The target is a TIGR03067 domain-containing protein from Planctomycetia.

Target sequence: MKRAHFGYLFRGALALLMSMTTLASADDAKEAAIKKDHKLIEGTWRIKTLEVNGNKADAADATKFTVVNGSDGTWSLHSEGNEVAKGTSTIDPTQKPKTIDFTPTSGQDQGQTMRGIYELKKNTRKLCFAPAGRNRPTEFSSTAENQHILVKFEREKGK

Starting minibinder sequence: MSPREEFLASIYLQMMGFTLEEEERILRYLEAQGITEGFAASREDGDLVIYDFADPERRVRYRIR

Modelled complex:
Amino acid sequence: MKRAHFGYLFRGALALLMSMTTLASADDAKEAAIKKDHKLIEGTWRIKTLEVNGNKADAADATKFTVVNGSDGTWSLHSEGNEVAKGTSTIDPTQKPKTIDFTPTSGQDQGQTMRGIYELKKNTRKLCFAPAGRNRPTEFSSTAENQHILVKFEREKGK
Amino acid sequence: MSPREEFLASIYLQMMGFTLEEEERILRYLEAQGITEGFAASREDGDLVIYDFADPERRVRYRIR
Repeated sequence: MKRAHFGYLFRGALALLMSMTTLASADDAKEAAIKKDHKLIEGTWRIKTLEVNGNKADAADATKFTVVNGSDGTWSLHSEGNEVAKGTSTIDPTQKPKTIDFTPTSGQDQGQTMRGIYELKKNTRKLCFAPAGRNRPTEFSSTAENQHILVKFEREKGK
Repeated sequence: MSPREEFLASIYLQMMGFTLEEEERILRYLEAQGITEGFAASREDGDLVIYDFADPERRVRYRIR
């Protein structure tokens, strides 16, 4: 019997009290940027365009998908209102492009982490990620050669 | 399955964190078994588990090679 260990115990926080003011200030700025983007990401987002390995999905198919994001990096993918995947994510908005790593979960096991980049506005979001085991994208493109997945979302009102 | 259904299944499988090789094997299995109502995939104890939505009480385990 196996259990997936997902949680992170923050046991070293007291050691950080000895940090220099400059280092603590840099950590605070990064954490503030993370919290800001997590708050903007929170909510229900509908896929408007979707490209996989250079192939663009028909709009009727792409718009069947929504993602429900928590402010804590949790996410769930829904197809026609039915949850079909879920997981966790971490972001680094101090990178250019901003980075996102997300890890699906299923039962007691986790999927492999996928590496991506994102752009975020109040009501739109762009995400480009590589299949598991591949390097993080450096640009927002999907081609047969790079096999990236490029997704553009719009926020759903009141959701 | 149709090319559209295969494309949507591919999206789902990549979002579940399967590699491209694993995805290809899953898609071939779906086609060979004639799964048409939809499916779910997960990893359990290192095994791939496919649930056919036409028979949700039925559990199918495959060793990924």

Nothing here is measured in a lab: every structure and every effect on binding is a computed prediction.

## Candidate 1

Would you expect Q14M to loosen the binder's hold on the target? No, the predicted hold is about the same. In the binder's first helix, Q14 rests against target I149. The methionine variant cannot be placed reliably, so its contacts are unknown. The starting design remains our baseline, the design to beat.

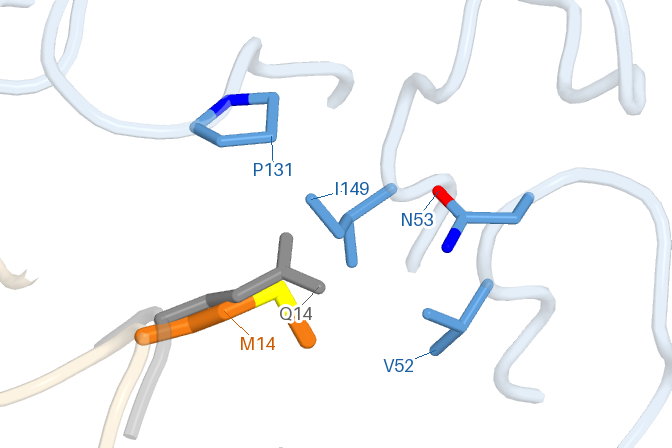
Q14M is shown near target V52, N53, P131 and I149, with the old side chain gray, the new one orange and target residues blue. These views use one predicted model apiece and draw its polar contacts as dashes; the text follows the consensus of the predictions, so the two can differ.

## Candidate 2

Does G17Y cost us anything? Yes, predicted binding falls. Binder G17 sits in a loop, grazing target P104, Q112, M114 and A132. The variant's pose is uncertain, but a bulky ring may not fit where glycine does.

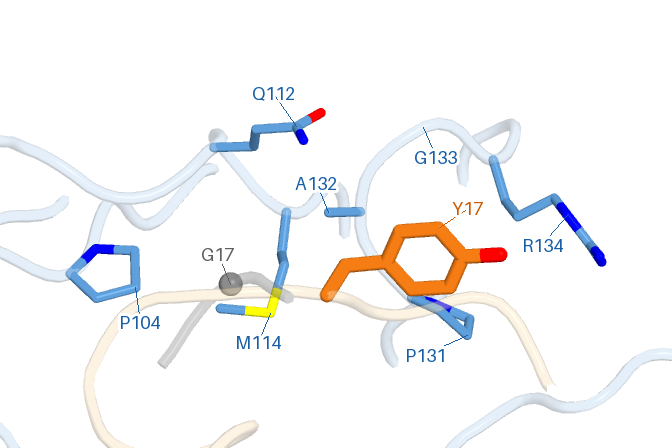
G17Y is laid onto the earlier pose, near target P104, Q112, M114 and A132.

## Candidate 3

Is binding worse or better with Q14K? Far better, by prediction. The lysine keeps glutamine's contact with target I149 and adds V52, plausibly because its long hydrocarbon stem suits these nonpolar residues. Binder F7 gains target L50 and binder T19 gains target A132, while binder L8 loses target D61. Q14K becomes the baseline.

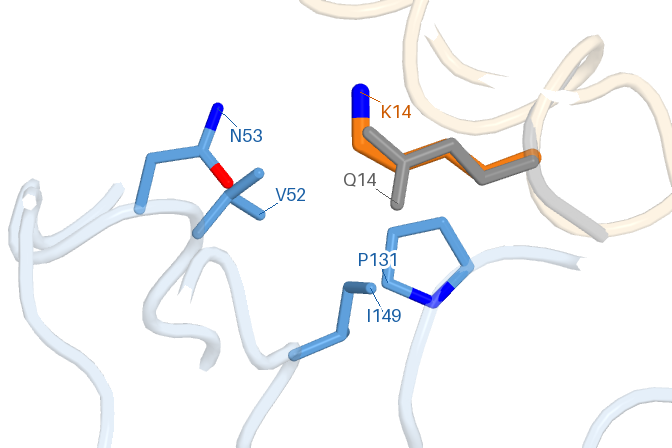
Q14K is shown beside target V52, N53, P131 and I149.

## Candidate 4

How would you call L8Y/K14Y: better, worse or a tie? Far worse in the prediction. In the baseline's first helix, L8 meets target F65, and K14 meets target V52 and I149. Two tyrosines may crowd this face, but no dependable pose emerges, and neither mutation can be blamed alone.

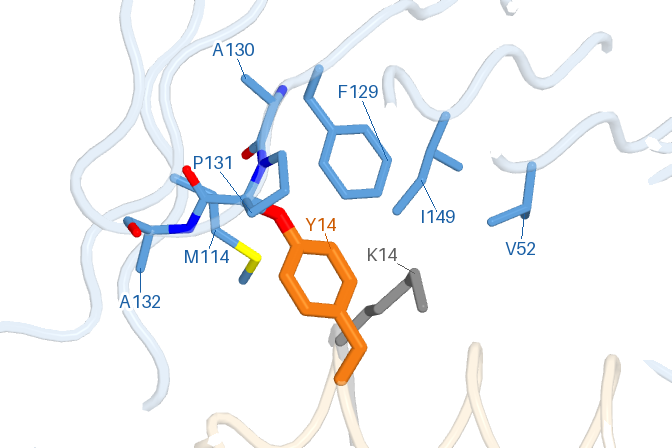
K14Y is shown among target V52, F129, P131 and I149.

## Candidate 5

Is T19Y a neutral mutation? No, it is predicted to be very harmful. The binder's loop residue T19 lies against target A132, a contact that may suit a compact side chain. The variant's placement is too uncertain to confirm this.

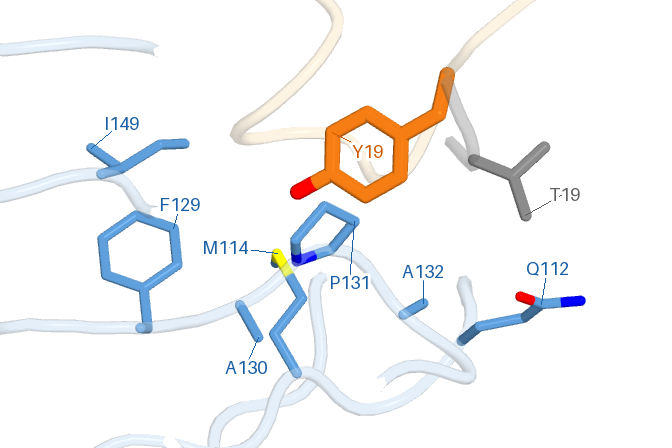
T19Y is shown with target Q112, M114, P131 and A132.

## Candidate 6

Is K14S/S42K bad news for binding? Yes, predicted binding suffers badly, and no trustworthy pose remains. Serine is probably too short to replace lysine against target V52 and I149. Binder S42, in the first strand, has no stable contact to lose, but a lysine there could do its own damage.

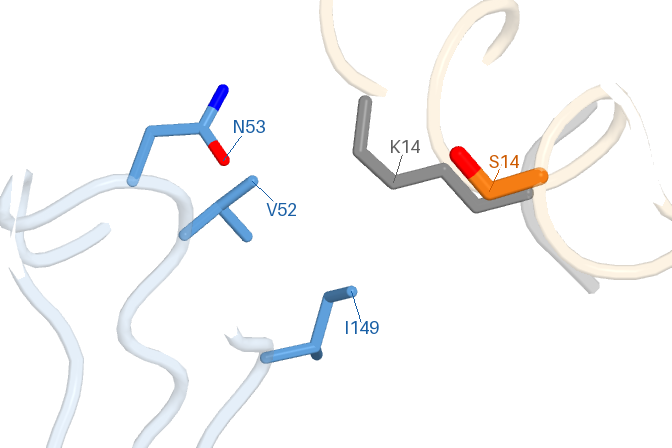
K14S is laid onto the earlier pose, beside target V52, N53 and I149.

## Candidate 7

Would you expect T19S to loosen the hold? Yes, the modelled hold loosens. Serine lacks threonine's methyl group and only brushes target A132 and Q112, suggesting that the methyl helps seat the loop. Contacts along the first helix also shift, with binder I11 losing target F65.

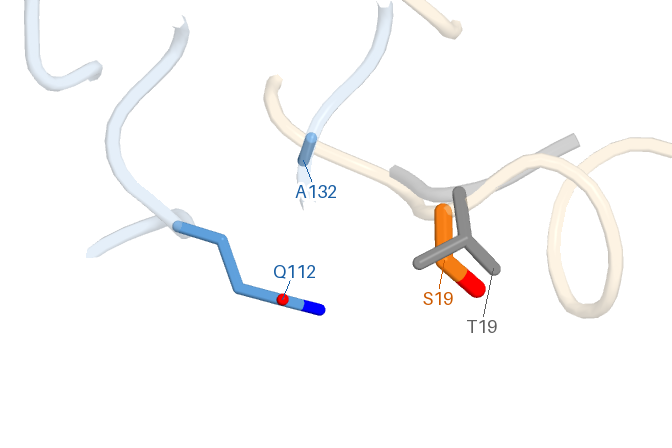
T19S is shown next to target Q112 and A132.

## Candidate 8

Does S42T cost any binding? No, predicted binding roughly holds. Neither serine nor threonine at this binder strand position engages the target consistently, which may be why the extra methyl matters little. The baseline keeps S42.

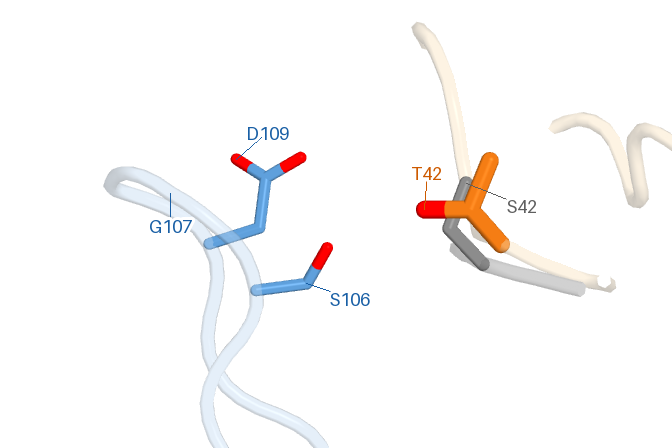
S42T is shown with target S106, G107 and D109.

## Candidate 9

Is binding worse or better with R4E? It is computed to be far worse. Binder R4, in the first helix, forms a salt bridge with target D61, despite the nearby positive charge of target K64. Glutamate would replace that attraction to D61 with repulsion, a likely explanation, although the variant has no reliable pose.

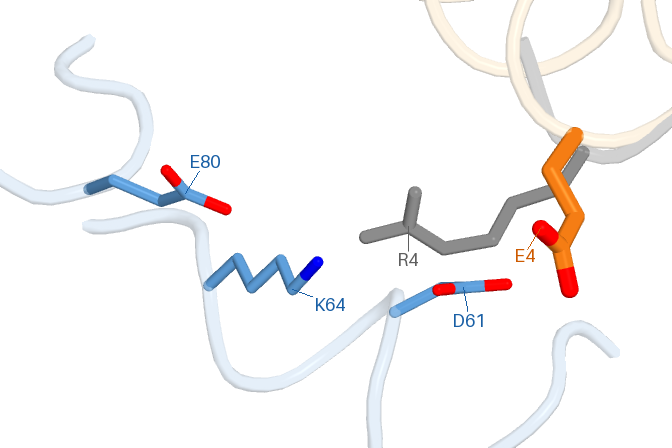
R4E is laid onto the earlier pose, near target D61, K64 and E80.

## Candidate 10

Is G17P better, worse or a tie? Far worse, the prediction says, and its placement is unclear. Proline restricts the backbone just where the binder's loop skims target Q112 and M114. Together with G17Y, this suggests a need for glycine's small size or flexibility.

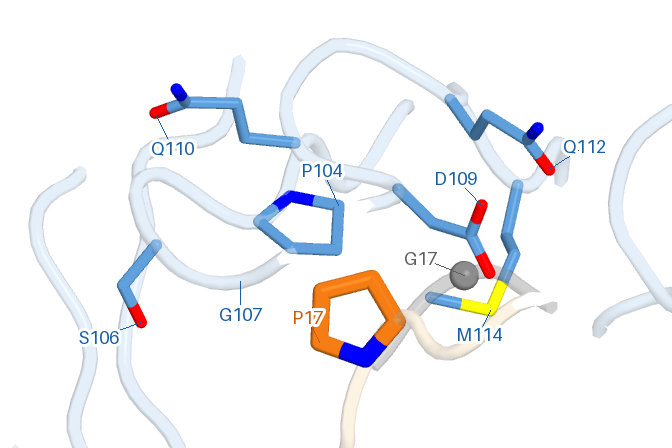
G17P is shown near target P104, S106, Q112 and M114.

## Candidate 11

Is E44R neutral for binding? No, it is predicted to be detrimental. On the binder's first strand, E44 lightly touches target Q108 and D109. Arginine finds no lasting partner, even with acidic D109 nearby. Binder F7 also loses target L50, and binder M15 loses target F102, so the harm may be indirect.

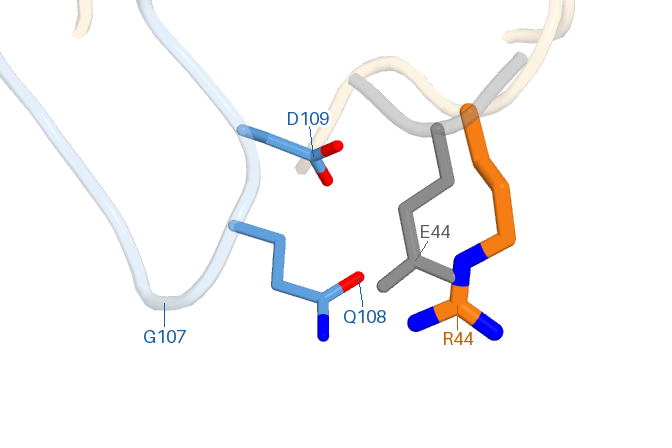
E44R is shown with target G107, Q108 and D109.

## Candidate 12

Is F18Y bad news? No, predicted binding is about level. Either ring in this binder loop makes only glancing contact with the target. Binder G17 and R43 gain hydrogen bonds to target Q112 and S106, respectively, perhaps offset as binder I11 and M16 lose target L50 and A85. The baseline keeps F18.

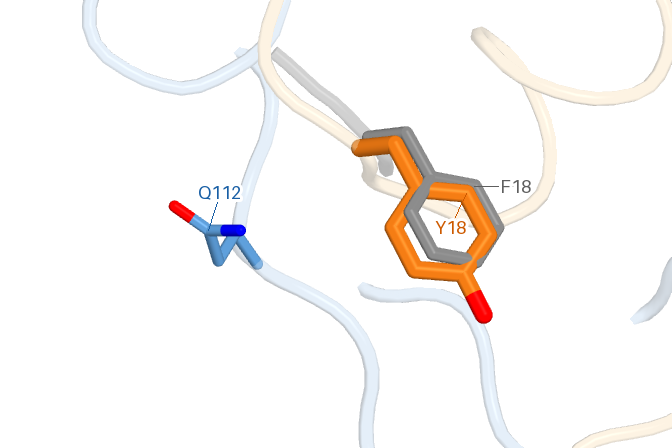
F18Y is shown beside target Q112.

## Candidate 13

Would you expect L8N/K14R to loosen the hold? No, the computed hold is much the same. Binder R14 hydrogen-bonds to target N53 and the Q147 backbone, and lies against P131 and I149. Meanwhile, the polar N8 gives up leucine's contact with target F65. A gain may cancel a loss, but neither mutation is tested alone, and neither is carried forward.

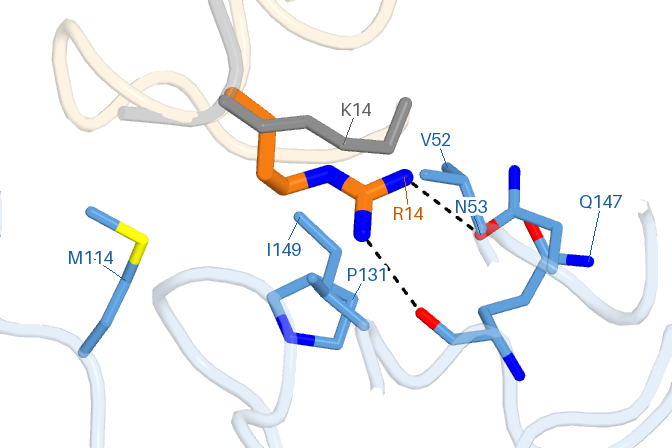
K14R is shown among target N53, P131, Q147 and I149.

## Candidate 14

Does A41E cost us anything? Yes, binding is predicted to drop. Binder A41, in the first strand, just reaches target S106, whereas glutamate makes no persistent contact. Binder M15 and M16 lose target F102 and A85, respectively, though the contacts do not reveal why.

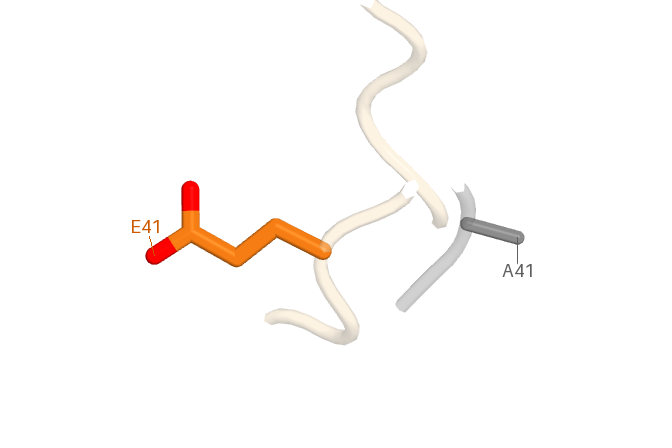
A41E is shown with the old binder laid onto the new pose and no target residue close enough to draw.

## Candidate 15

Is binding worse or better with K14E? Far worse, as modelled, with no credible pose. Glutamate is shorter than the lysine that spans target V52 and I149, and opposite in charge. Since methionine only matches glutamine here, positive charge may matter along with length, although lysine shows no acidic partner.

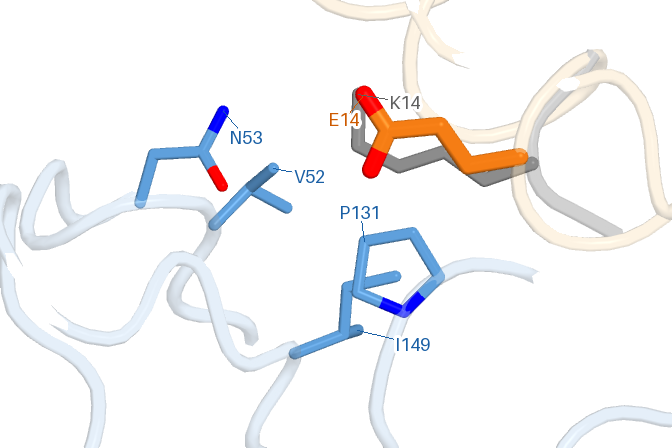
K14E is shown beside target V52, N53, P131 and I149.

## Candidate 16

How would you call L8F/I11A: better, worse or a tie? Better, by prediction. In the first helix, binder F8 keeps leucine's contact with target F65 and adds D61. Binder A11 meets target V52, where isoleucine meets L50 and F65, and binder S10 gains a hydrogen bond to target N53. A larger and a smaller side chain one turn apart may complement each other, but their effects cannot be separated. Both join Q14K in the baseline.

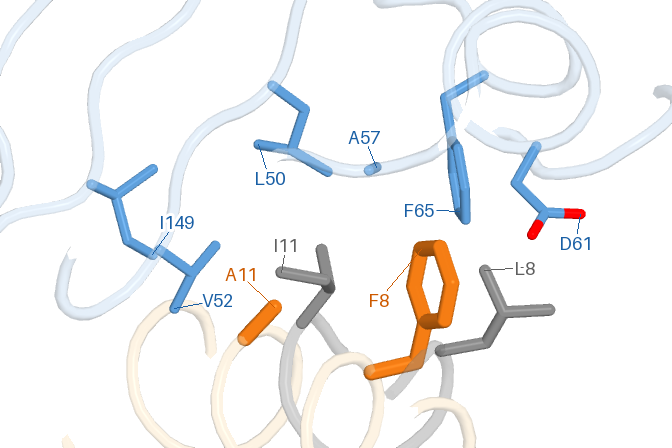
L8F/I11A is shown against target L50, V52, D61 and F65.

## Candidate 17

Is T19Y neutral on this baseline? No, predicted binding is worse. Tyrosine trades threonine's contact with target A132 for P131 and R134, and binder L20 loses those same two partners. The ring seems to displace its neighbor, and the baseline keeps T19.

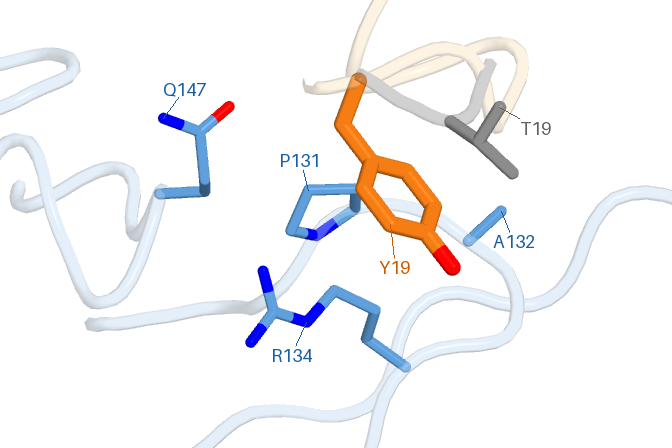
T19Y is shown near target P131, A132, R134 and Q147, with the old binder laid onto the new pose.

## Candidate 18

Is F7L bad news for binding? No, predicted binding rises. In the first helix, leucine keeps target V52, N55 and A57 while releasing L50 and K56. Binder F8 now reaches target L50 and A57, perhaps because its smaller neighbor leaves room. Binder Y12 gains a hydrogen bond to the target's V84 backbone, while binder K14 loses one to target Q147. F7L enters the baseline.

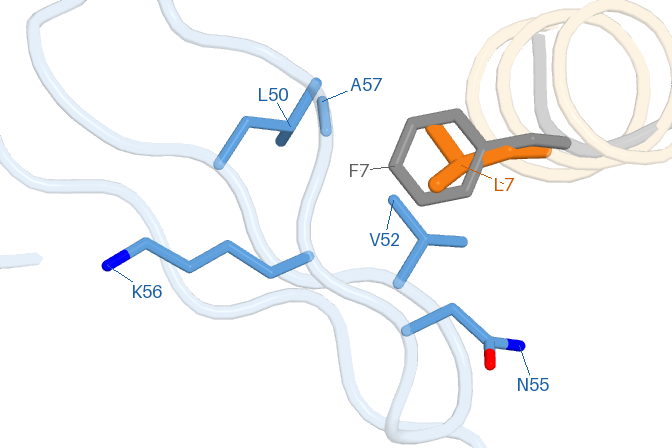
F7L is shown with target L50, V52, N55, K56 and A57.

## What this target wants

The best design overall is F7L/L8F/I11A/Q14K. It is predicted to bind far better than the start, with a confidently modelled interface.

Final sequence: MSPREELFASAYLKMMGFTLEEEERILRYLEAQGITEGFAASREDGDLVIYDFADPERRVRYRIR

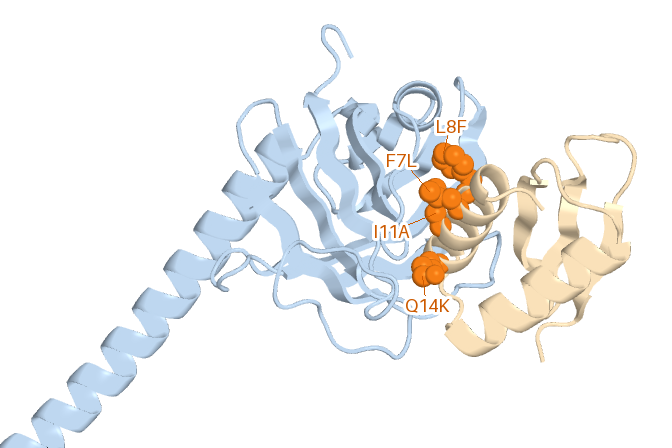
The whole final complex shows the target in pale blue and the binder in pale orange, with side chains that differ from the start as orange spheres.

The predictions favor an interface carried mainly by the binder's first helix. They favor R4 for its salt bridge to target D61, and a long, positive side chain at position 14, where lysine hydrogen-bonds to target N53 and lies along P131, Q147 and I149. Between them, binder L7, F8 and A11 together cover target L50, V52, A57 and F65, where fit appears to count for more than bulk. Binder Y12 meets target V84, and binder M15 sits among the target's aromatic W75, F102 and F129, though neither position is varied.

Beyond the helix, the predictions favor glycine at binder position 17, whose backbone bonds to target Q112, and threonine at 19, against target A132. Binder L20 adds contacts around target P131, and binder R43 around target S106. The predictions argue against glutamate at binder positions 4, 14 or 41, arginine at 44, tyrosine or proline at 17, and either serine or tyrosine at 19.